Client: What stands out at this site is a glutamate that the starting antibody meets with both an arginine and an aspartate, one opposite charge and one like. The target is the transcriptional regulatory protein TdiR, or perhaps one domain of it: MNGVGAGDRASVCIVDDDASVRKSLANLLRSAGFGTFLFASGGEFLASDEAREAGCALLDLKMPGLGGLEIQRELALLGWGLPVICMSAHWNDDGLVQSMREGAVACLRKPFSEEALLEAIGLALRRR
Client: The binder is an antibody Fv, heavy chain then light chain: VH: EVQLVQSGPELKKPGASVKVSCKASGYTFTYFLINWVRQAPGQGLEWMGWIDPGTGKPTYADDFKGRFVFSLDTSVSTAYLQISSLKAEDTAVYYCERVYRGKNWGQGTLVTVSS VL: DIQVTQSPSSLSASVGDRVTITCITSTDVSNRLNWYQQKPGKVPKLLISGADYLQPGVPSRFSGSGSGTDFTLTISSLQPEDVATYYCLQKYSRQWTFGQGTKVEIK

Predicted structure:
């Protein structure tokens, strides 16, 4: 953590095309004191300014159009240094392996526990 | 070398339809939203909405729900704006924009609606 | 919908003057406000994103400030090439809204 109090905690970008997943994660992270920014697609995420302020991004690996790996690569081109945590319903995807090789902090298998999520975010924030 | 090239000017009568094209090149078309922005002569900019080429999903500004339809042909990296039942007040320049750092605007398409 | 009120609607200033343009939003938009420049007969150009982030290639005499509902674009020393209409855009909601524009002229 950055050592900041309530309302001062890092914000987390959540990029997932499933509205129920976005809402569930937002509720969980807000209850843990994080700000959240929600995006239904990679295009919406890349159109935003929130990544410049966020501590990390939770990226769904598989989405229509621009998936988590493609977003990760675009973030690298932008030079923002934003730590990435991938989310996946499938563990054996070649994209998952490549995402980790290209510097994702962690990948979380859906459904995942609150503890696993918060641990991954902790790791990501230490890399920021 | 990112370019957005729009179709040429249109002169239409009230009640007709028009379809403006916006052909993108120099980048992966499905990665970025395409905005549509209108500017009536001598007036300010109006956001009309966007289309997400990755999902195919449009989002319309409230004032542009109805006669305005965004569409795509991803095989040729082209976005379209269709306006039906044209009115004199639709006379404007219509811009497309790749929503990424504001650098990539089409040149604009003048649509003139005159009886 | 979030209303965006830009002021003044026009201004006239001398070369070298400090110019200030404001945008006020009807609700808190955090830092989700952009500034655009449109020279006569040209396409709009993004100057500032996220309230205060100057875009690459934009002269350093341009700056942005503000958060929440009150935002300012400043030109520290007006130049002849800055004659244009300036627009703010809120992008906090999924209903983006441009301000009405501020026309800047040289005396």
């Amino acid at each position: 953590m950055n050592g900041v109090g309530a309302g001062d905690r890092a914000s987390v970008c959540i990029v997932d095309d499933d509205a129920s997943v976005r809402k569930s994660l937002a509720n969980l992270l807000r209850s843990a004191g994080f700000g959240t920014f929600l995006f239904a697609s990679g295009g919406e995420f890349l159109a935003s300014d929130e990544a410049r302020e966020a501590g990390c991004a939770l990226l769904d690996l598989k989405m229509p159009g621009l998936g988590g790996l493609e977003i990760q690569r675009e973030l690298a081109l932008l030079g923002w240094g934003l730590p990435v945590i991938c989310m996946s319903a499938h563990w054996n995807d070649d994209g998952l392996v490549q995402s980790m090789r290209e510097g994702a902090v962690a990948c979380l298998r859906k459904p995942f526990s609150e503890e696993a999520l918060l641990e991954a975010i902790g790791l990501a924030l230490r890399r920021r | 070398e990112v370019q957005l090239v729009q179709s040429g000017p249109e002169l239409k009568k009230p009640g007709a339809s028009v379809k403006v094209s916006c052909k993108a090149s120099g980048y992966t078309f499905t990665y970025f939203l395409i905005n549509w922005v209108r500017q009536a002569p001598g007036q300010g900019l109006e956001w009309m909405g966007w289309i997400d080429p990755g999902t195919g999903k449009p989002t319309y500004a409230d004032d542009f729900k109805g006669r305005f339809v965004f569409s795509l042909d991803t095989s040729v990296s082209t976005a379209y704006l269709q306006i039906s039942s044209l009115k004199a007040e639709d006379t404007a320049v219509y811009y497309c924009e790749r929503v990424y750092r504001g650098k990539n605007w089409g040149q604009g398409t003048l649509v003139t609606v005159s009886s | 919908d979030i209303q965006v009120t830009q002021s003044p609607s026009s201004l006239s200033a001398s070369v070298g003057d400090r110019v200030t343009i404001t945008c006020i939003t009807s609700t808190d938009v955090s830092n989700r406000l952009n500034w655009y420049q449109q020279k006569p007969g040209k396409v709009p150009k993004l100057l500032i994103s996220g309230a205060d982030y100057l875009q690459p290639g934009v002269p350093s005499r341009f700056s942005g400030s503000g958060s929440g509902t009150d935002f300012t674009l400043t030109i520290s020393s007006l130049q002849p090439e800055d004659v244009a209409t300036y627009y703010c855009l809120q992008k906090y909601s999924r209903q983006w809204t441009f301000g009405q524009g501020t026309k800047v002229e040289i005396k």

Consultant: That glutamate is E44. L:R94 forms a salt bridge with it, while H:D52 sits close by with the same charge. H: and L: mark the binder's chains, each numbered sequentially; residues without a prefix are the target's. Structures and outcomes alike are computed, not measured, so read every binding effect as a prediction. Each candidate is compared with the current lead, which at first is the starting design.

Client: Take H:L33->Y, in CDR-H1. How does it fare?

Consultant: It is a far poorer predicted binder, so the start stays the lead. H:L33 packs against G43, E44 and A47. With tyrosine the model gives no trustworthy pose, so its contacts can't be compared. Tyrosine's extra size and polar hydroxyl may suit this spot less than compact, greasy leucine.

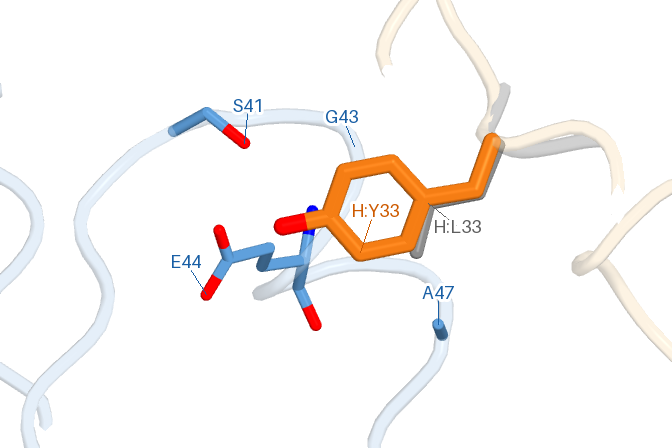
H:L33->Y laid onto the earlier design's pose, old side chain gray and new one orange, with the target's S41, G43, E44 and A47 in blue. Throughout, dashed lines are the polar contacts of just the one model drawn; only those that persist from model to model count as bonds in the text.

Client: And L:S30->K, in CDR-L1, on a target so rich in acids?

Consultant: It is level with the current lead by the score, and the lead is kept. Neither the serine nor the lysine holds a lasting contact with the target, so the new charge finds no acidic partner. H:W50 now packs on E44, without any visible benefit to the prediction.

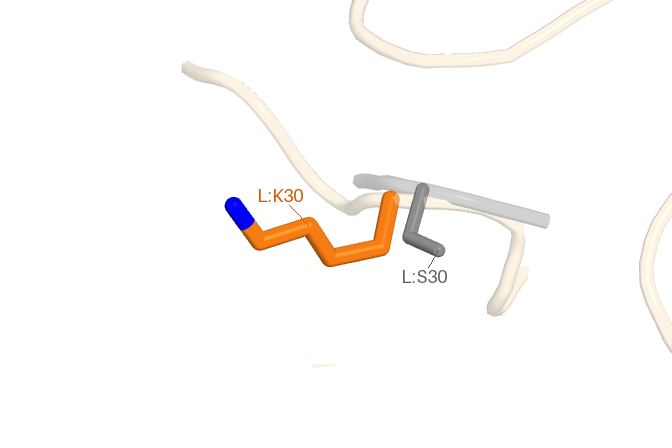
L:S30->K, with no target residue close enough to be drawn.

Client: What does H:T55->I do, in CDR-H2?

Consultant: Nothing much: this candidate also ties with the lead, which doesn't change. H:T55 only grazes S41 and P64, whereas isoleucine packs on P64. Elsewhere L:R32 reaches F37, and L:D52 forms a salt bridge with R52. The contacts look richer, but the score doesn't follow, and they don't say why.

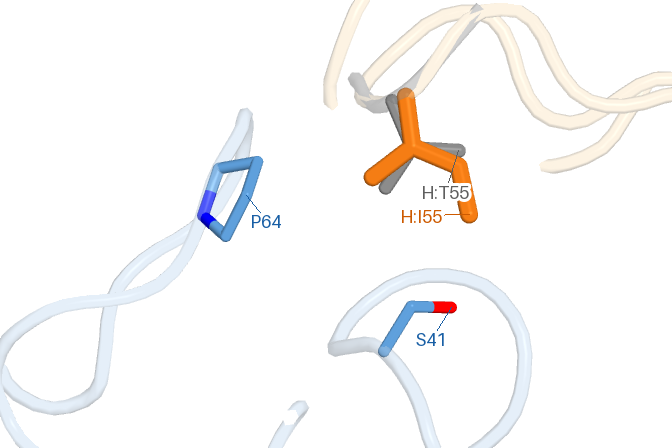
H:T55->I beside the target's S41 and P64.

Client: Next is H:V99->R, in CDR-H3.

Consultant: That candidate is far inferior by the score and is dropped. H:V99 packs on A47, a small nonpolar partner. No dependable pose comes back for the arginine, so its own contacts are unknown. A long, charged side chain is probably a poor substitute for valine against an alanine.

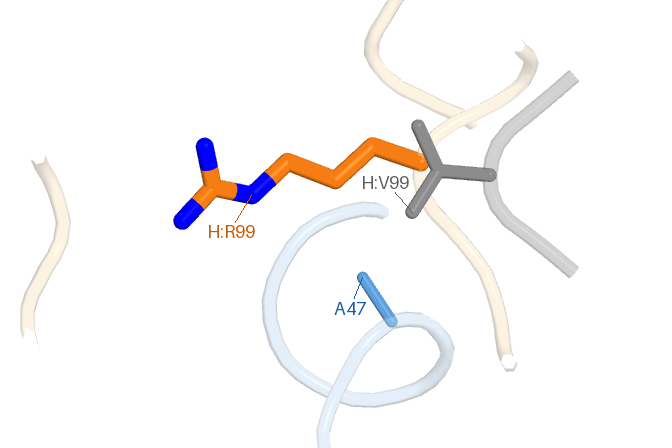
H:V99->R laid onto the earlier design's pose, near the target's A47.

Client: L:S49->R is in the light-chain framework, right next to CDR-L2. Does a framework position matter?

Consultant: Here it does: the candidate is a better predicted binder and becomes the current lead. The old serine merely brushes D49. The arginine's side chain forms a salt bridge with D49, hydrogen-bonds to the backbone of L46 and S48, and packs on D49 and W80. The backbone of L:R49 also hydrogen-bonds to R52. Nearby, L:G50 adds a backbone hydrogen bond to R52, L:D52 a salt bridge with R52, and L:Y53 packing on W80. Positive charge facing an aspartate is the likely reason.

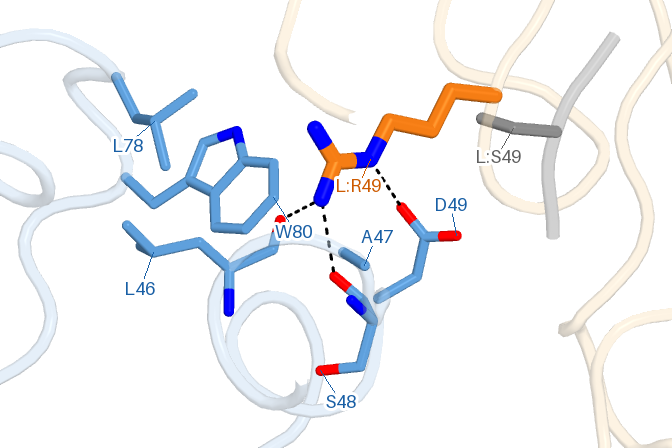
L:S49->R among the target's L46, A47, S48, D49, L78 and W80.

Client: H:D52 is the residue with the same charge as E44. What of H:D52->Y, in CDR-H2?

Consultant: It is a far poorer predicted binder, and the arginine-bearing lead stands. H:D52 hydrogen-bonds to S41 despite its unfavorable neighbor E44. The tyrosine gets no reliable pose. Removing the like charge evidently isn't enough here; tyrosine's bulk may be the trouble.

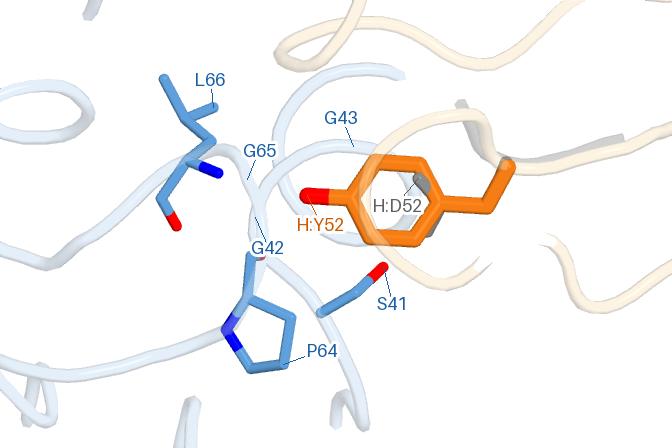
H:D52->Y laid onto the earlier design's pose, near the target's S41, G42, G43, P64, G65 and L66.

Client: Now a pair: H:F32->M + L:R49->K, one in CDR-H1 and one at the new framework arginine.

Consultant: Together they are far inferior by the score, so neither is kept. H:F32 packs on L46 and E74; methionine keeps only L46. L:K49 still packs on D49 and holds its salt bridge, but loses the hydrogen bonds to the backbone of L46 and S48, the packing on W80 and the backbone bond to R52. Lysine's single charged amine may replace arginine's broader group poorly, though the pair can't show which edit costs more.

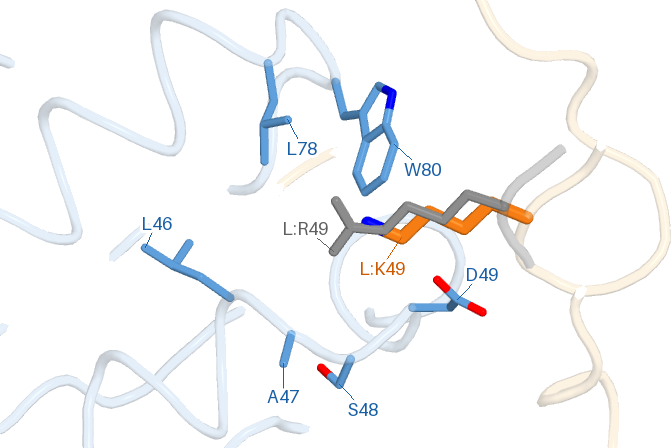
L:R49->K from the paired candidate, with the target's L46, A47, S48, D49, L78 and W80.

Client: How about L:Y92->F, in CDR-L3, which removes just a hydroxyl?

Consultant: The score barely notices; the candidate matches the lead, which stays in place. Neither side chain makes a lasting contact with the target, so there is probably little for the hydroxyl's loss to disturb.

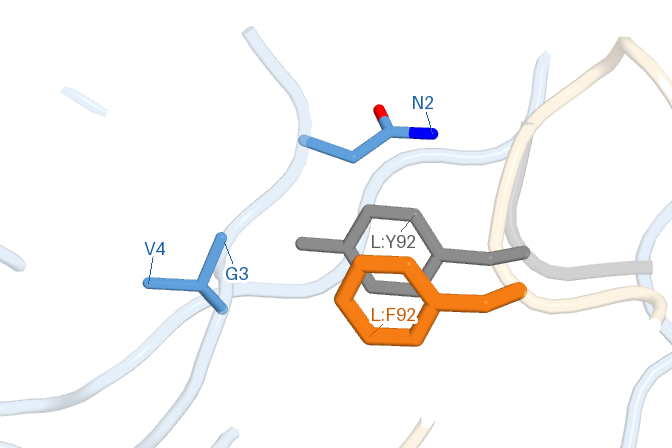
L:Y92->F, with the target's N2, G3 and V4 drawn nearby.

Client: Another pair: H:R101->P + L:V29->I, in CDR-H3 and CDR-L1.

Consultant: This pair is superior by the score and becomes the current lead. The contacts don't explain it. H:R101 hydrogen-bonds to the backbone of L77, and proline holds nothing steadily. L:V29 and its isoleucine replacement both lack lasting contacts, and H:F32 loses its packing on E74. Credit can't be divided between the two edits.

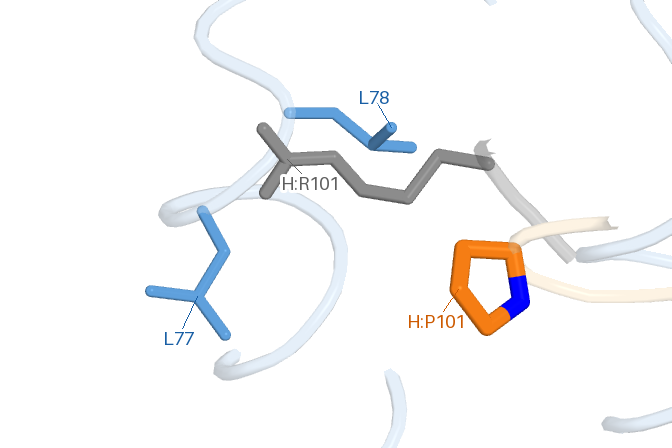
H:R101->P from the paired candidate, near the target's L77 and L78.

Client: Then H:Y31->N + L:W96->E, in CDR-H1 and CDR-L3?

Consultant: It is a poorer predicted binder, and both edits are discarded. H:Y31 packs on G65, L66 and E70. Asparagine packs only on L66, while its side chain hydrogen-bonds to that residue's backbone. L:W96 lightly touches A47, and glutamate doesn't hold even that. L:G50 also loses a backbone hydrogen bond to D49. Asparagine's smaller surface may contribute, but the edits aren't separated.

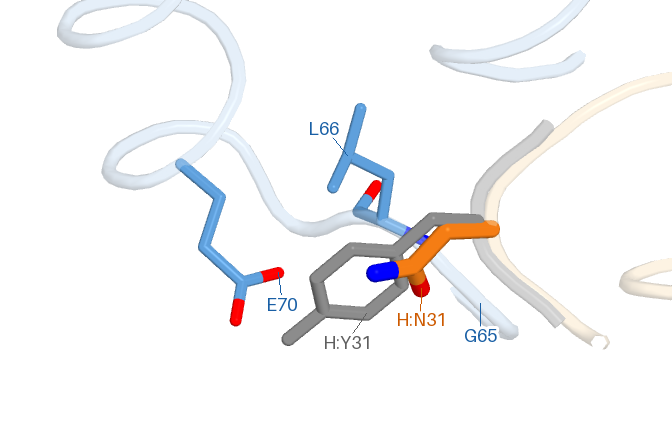
H:Y31->N from the candidate with L:W96->E, beside the target's G65, L66 and E70.

Client: What happens with L:R32->I, in CDR-L1?

Consultant: The candidate is inferior by the score, so the arginine stays. L:R32 packs on E50 and forms salt bridges with E50 and E53. Isoleucine keeps only the packing. H:F32 gains contact with L46 and E74, and H:L33 with A47, yet H:Y31 loses G65, H:Y100 loses its packing on E74, and L:S30 loses a hydrogen bond to E53. An uncharged side chain can't pair with two glutamates, which plausibly accounts for the drop.

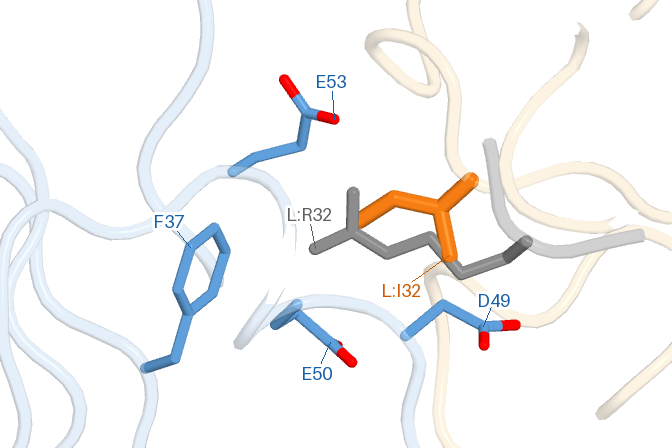
L:R32->I facing the target's F37, D49, E50 and E53.

Client: H:Y31->N comes back with a different partner: H:Y31->N + L:S30->T.

Consultant: Again a poorer predicted binder, and the lead is unchanged. Asparagine packs on L66 alone, without G65 or E70. L:S30 hydrogen-bonds to E53 in this lead, and threonine has no steady contact. The backbone bond from L:G50 to D49 goes too. The lost aromatic surface at H:31 is a reasonable suspect, since both pairs containing this edit fall short, but neither tests it alone.

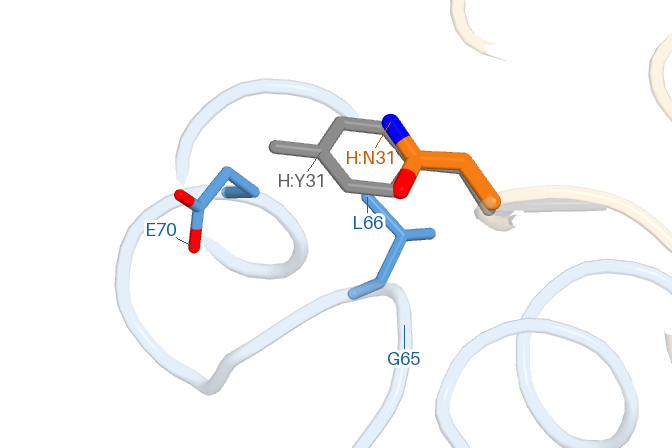
H:Y31->N from the candidate with L:S30->T, beside the target's G65, L66 and E70.

Client: With W80 close to L:R49, how does L:R49->F do?

Consultant: Badly: it is a far poorer predicted binder and isn't carried forward. Arginine's salt bridge with D49, its hydrogen bonds to the backbone of L46 and S48, and its packing on W80 all vanish. Phenylalanine just skims D49 and R52. H:Y100 turns to W80 but gives up its packing and hydrogen bond with E74. Aromatic bulk without charge seems no replacement beside D49.

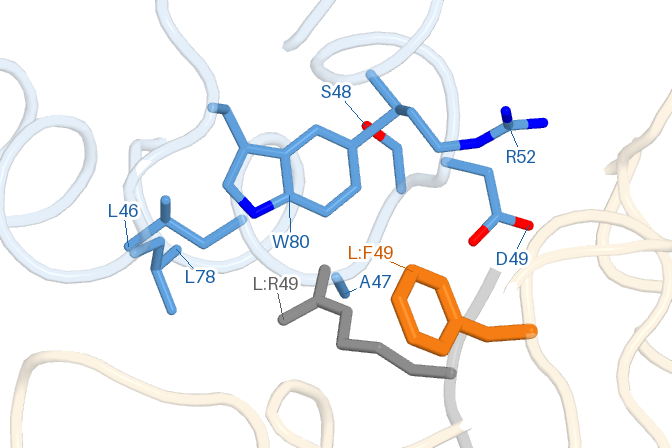
L:R49->F with the target's L46, A47, S48, D49, R52, L78 and W80.

Client: And L:K91->H, in CDR-L3?

Consultant: It is far inferior by the score, so lysine remains. L:K91 forms a salt bridge with D49 and hydrogen-bonds to the backbone of A47. Histidine hydrogen-bonds to D49 and packs on it, but misses A47. H:Y100 also releases E74, and L:Y53 loses a hydrogen bond to the backbone of L78. Histidine is shorter and usually less charged, a likely handicap here.

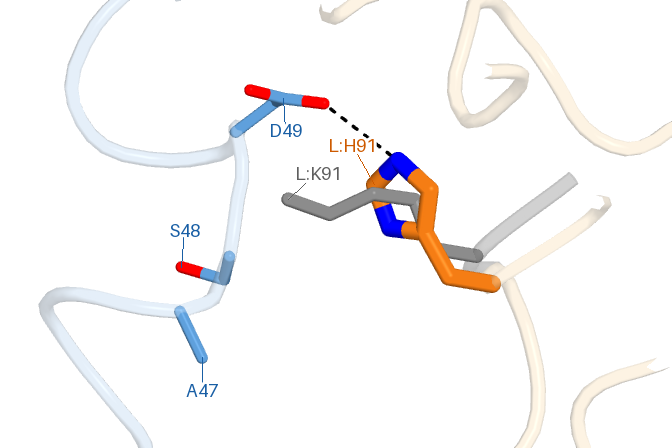
L:K91->H near the target's A47, S48 and D49.

Client: What about L:Y53->I + L:K91->Y, in CDR-L2 and CDR-L3?

Consultant: The pair is a far poorer predicted binder, and the lead holds. L:Y53 packs on W80 and hydrogen-bonds to the backbone of L78; isoleucine keeps neither. L:Y91 contacts D49 by packing and a hydrogen bond, but loses the salt bridge and the link to A47. H:F32 and H:L33 pick up L46 and A47, without rescuing the score. Losing lysine's charge probably hurts, though the share due to L:53 is unknown.

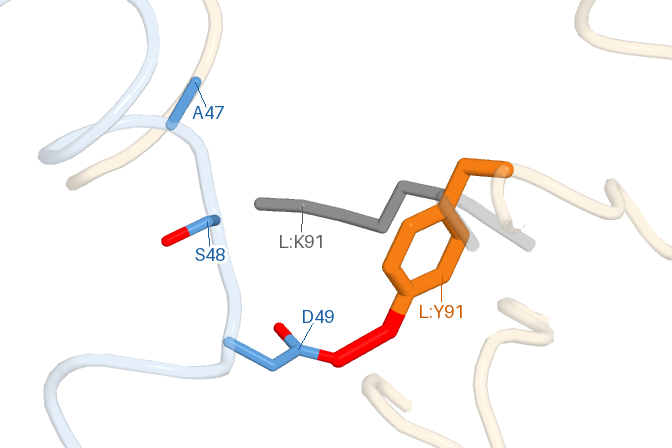
L:K91->Y from the paired candidate, near the target's A47, S48 and D49.

Client: L:R49->S puts the starting residue back into the current lead. What does that show?

Consultant: The candidate is inferior by the score, and the arginine is retained. Serine only grazes D49 and R52, without the salt bridge, the hydrogen bonds to the backbone of L46 and S48, or the packing on W80. L:S30 also loses E53. Serine is too small and uncharged to replace those contacts, which fits the gain seen when arginine first arrives.

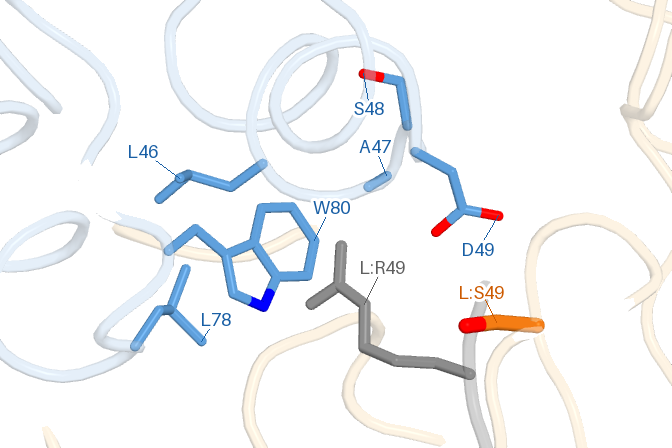
L:R49->S with the target's L46, A47, S48, D49, L78 and W80.

Client: So which design ends up on top?

Consultant: The lead carrying L:S49->R + H:R101->P + L:V29->I. It is a far better predicted binder than the start, and its modelled interface is confident, though whether it really binds is unknown. Its sequence, heavy chain then light: VH: EVQLVQSGPELKKPGASVKVSCKASGYTFTYFLINWVRQAPGQGLEWMGWIDPGTGKPTYADDFKGRFVFSLDTSVSTAYLQISSLKAEDTAVYYCERVYPGKNWGQGTLVTVSS VL: DIQVTQSPSSLSASVGDRVTITCITSTDISNRLNWYQQKPGKVPKLLIRGADYLQPGVPSRFSGSGSGTDFTLTISSLQPEDVATYYCLQKYSRQWTFGQGTKVEIK

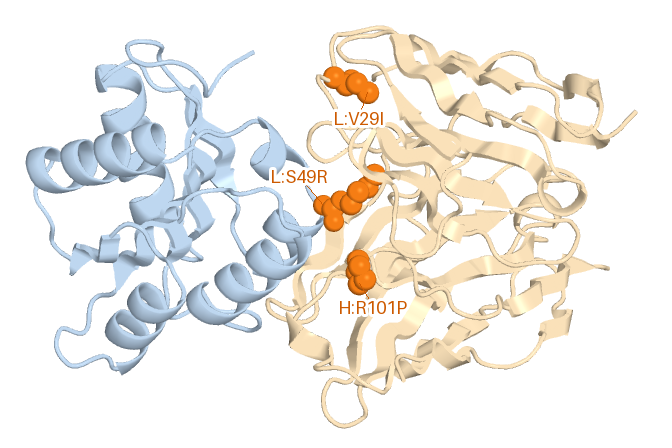
The whole final complex, target pale blue and binder pale orange, with the side chains that differ from the start as orange spheres.

Client: What does this target want from a binder?

Consultant: The predictions favor positive charge on the light chain facing the target's acidic helix. Arginine at L:49 has the firmest support: serine, phenylalanine and, in a pair, lysine all score lower. Keep lysine at L:91 for D49 and the backbone of A47, and arginine at L:32 for E50 and E53. L:R94 with E44 and L:D52 with R52 are sensible charge pairs, but untested.

On the heavy chain, keep compact nonpolar side chains at H:33 and H:99, near A47, and avoid tyrosine at the first or arginine at the second. Keep aspartate at H:52 for S41 rather than tyrosine, despite nearby E44. Aromatics suit H:31, against G65 and L66, and L:53, against W80, though only paired edits test them. H:Y100, touching L46, E74 and L78, is never varied. Positions L:92 and H:55 tolerate the changes tried, so they offer little leverage. The benefit of H:R101->P + L:V29->I is worth keeping as a pair, with its cause left open.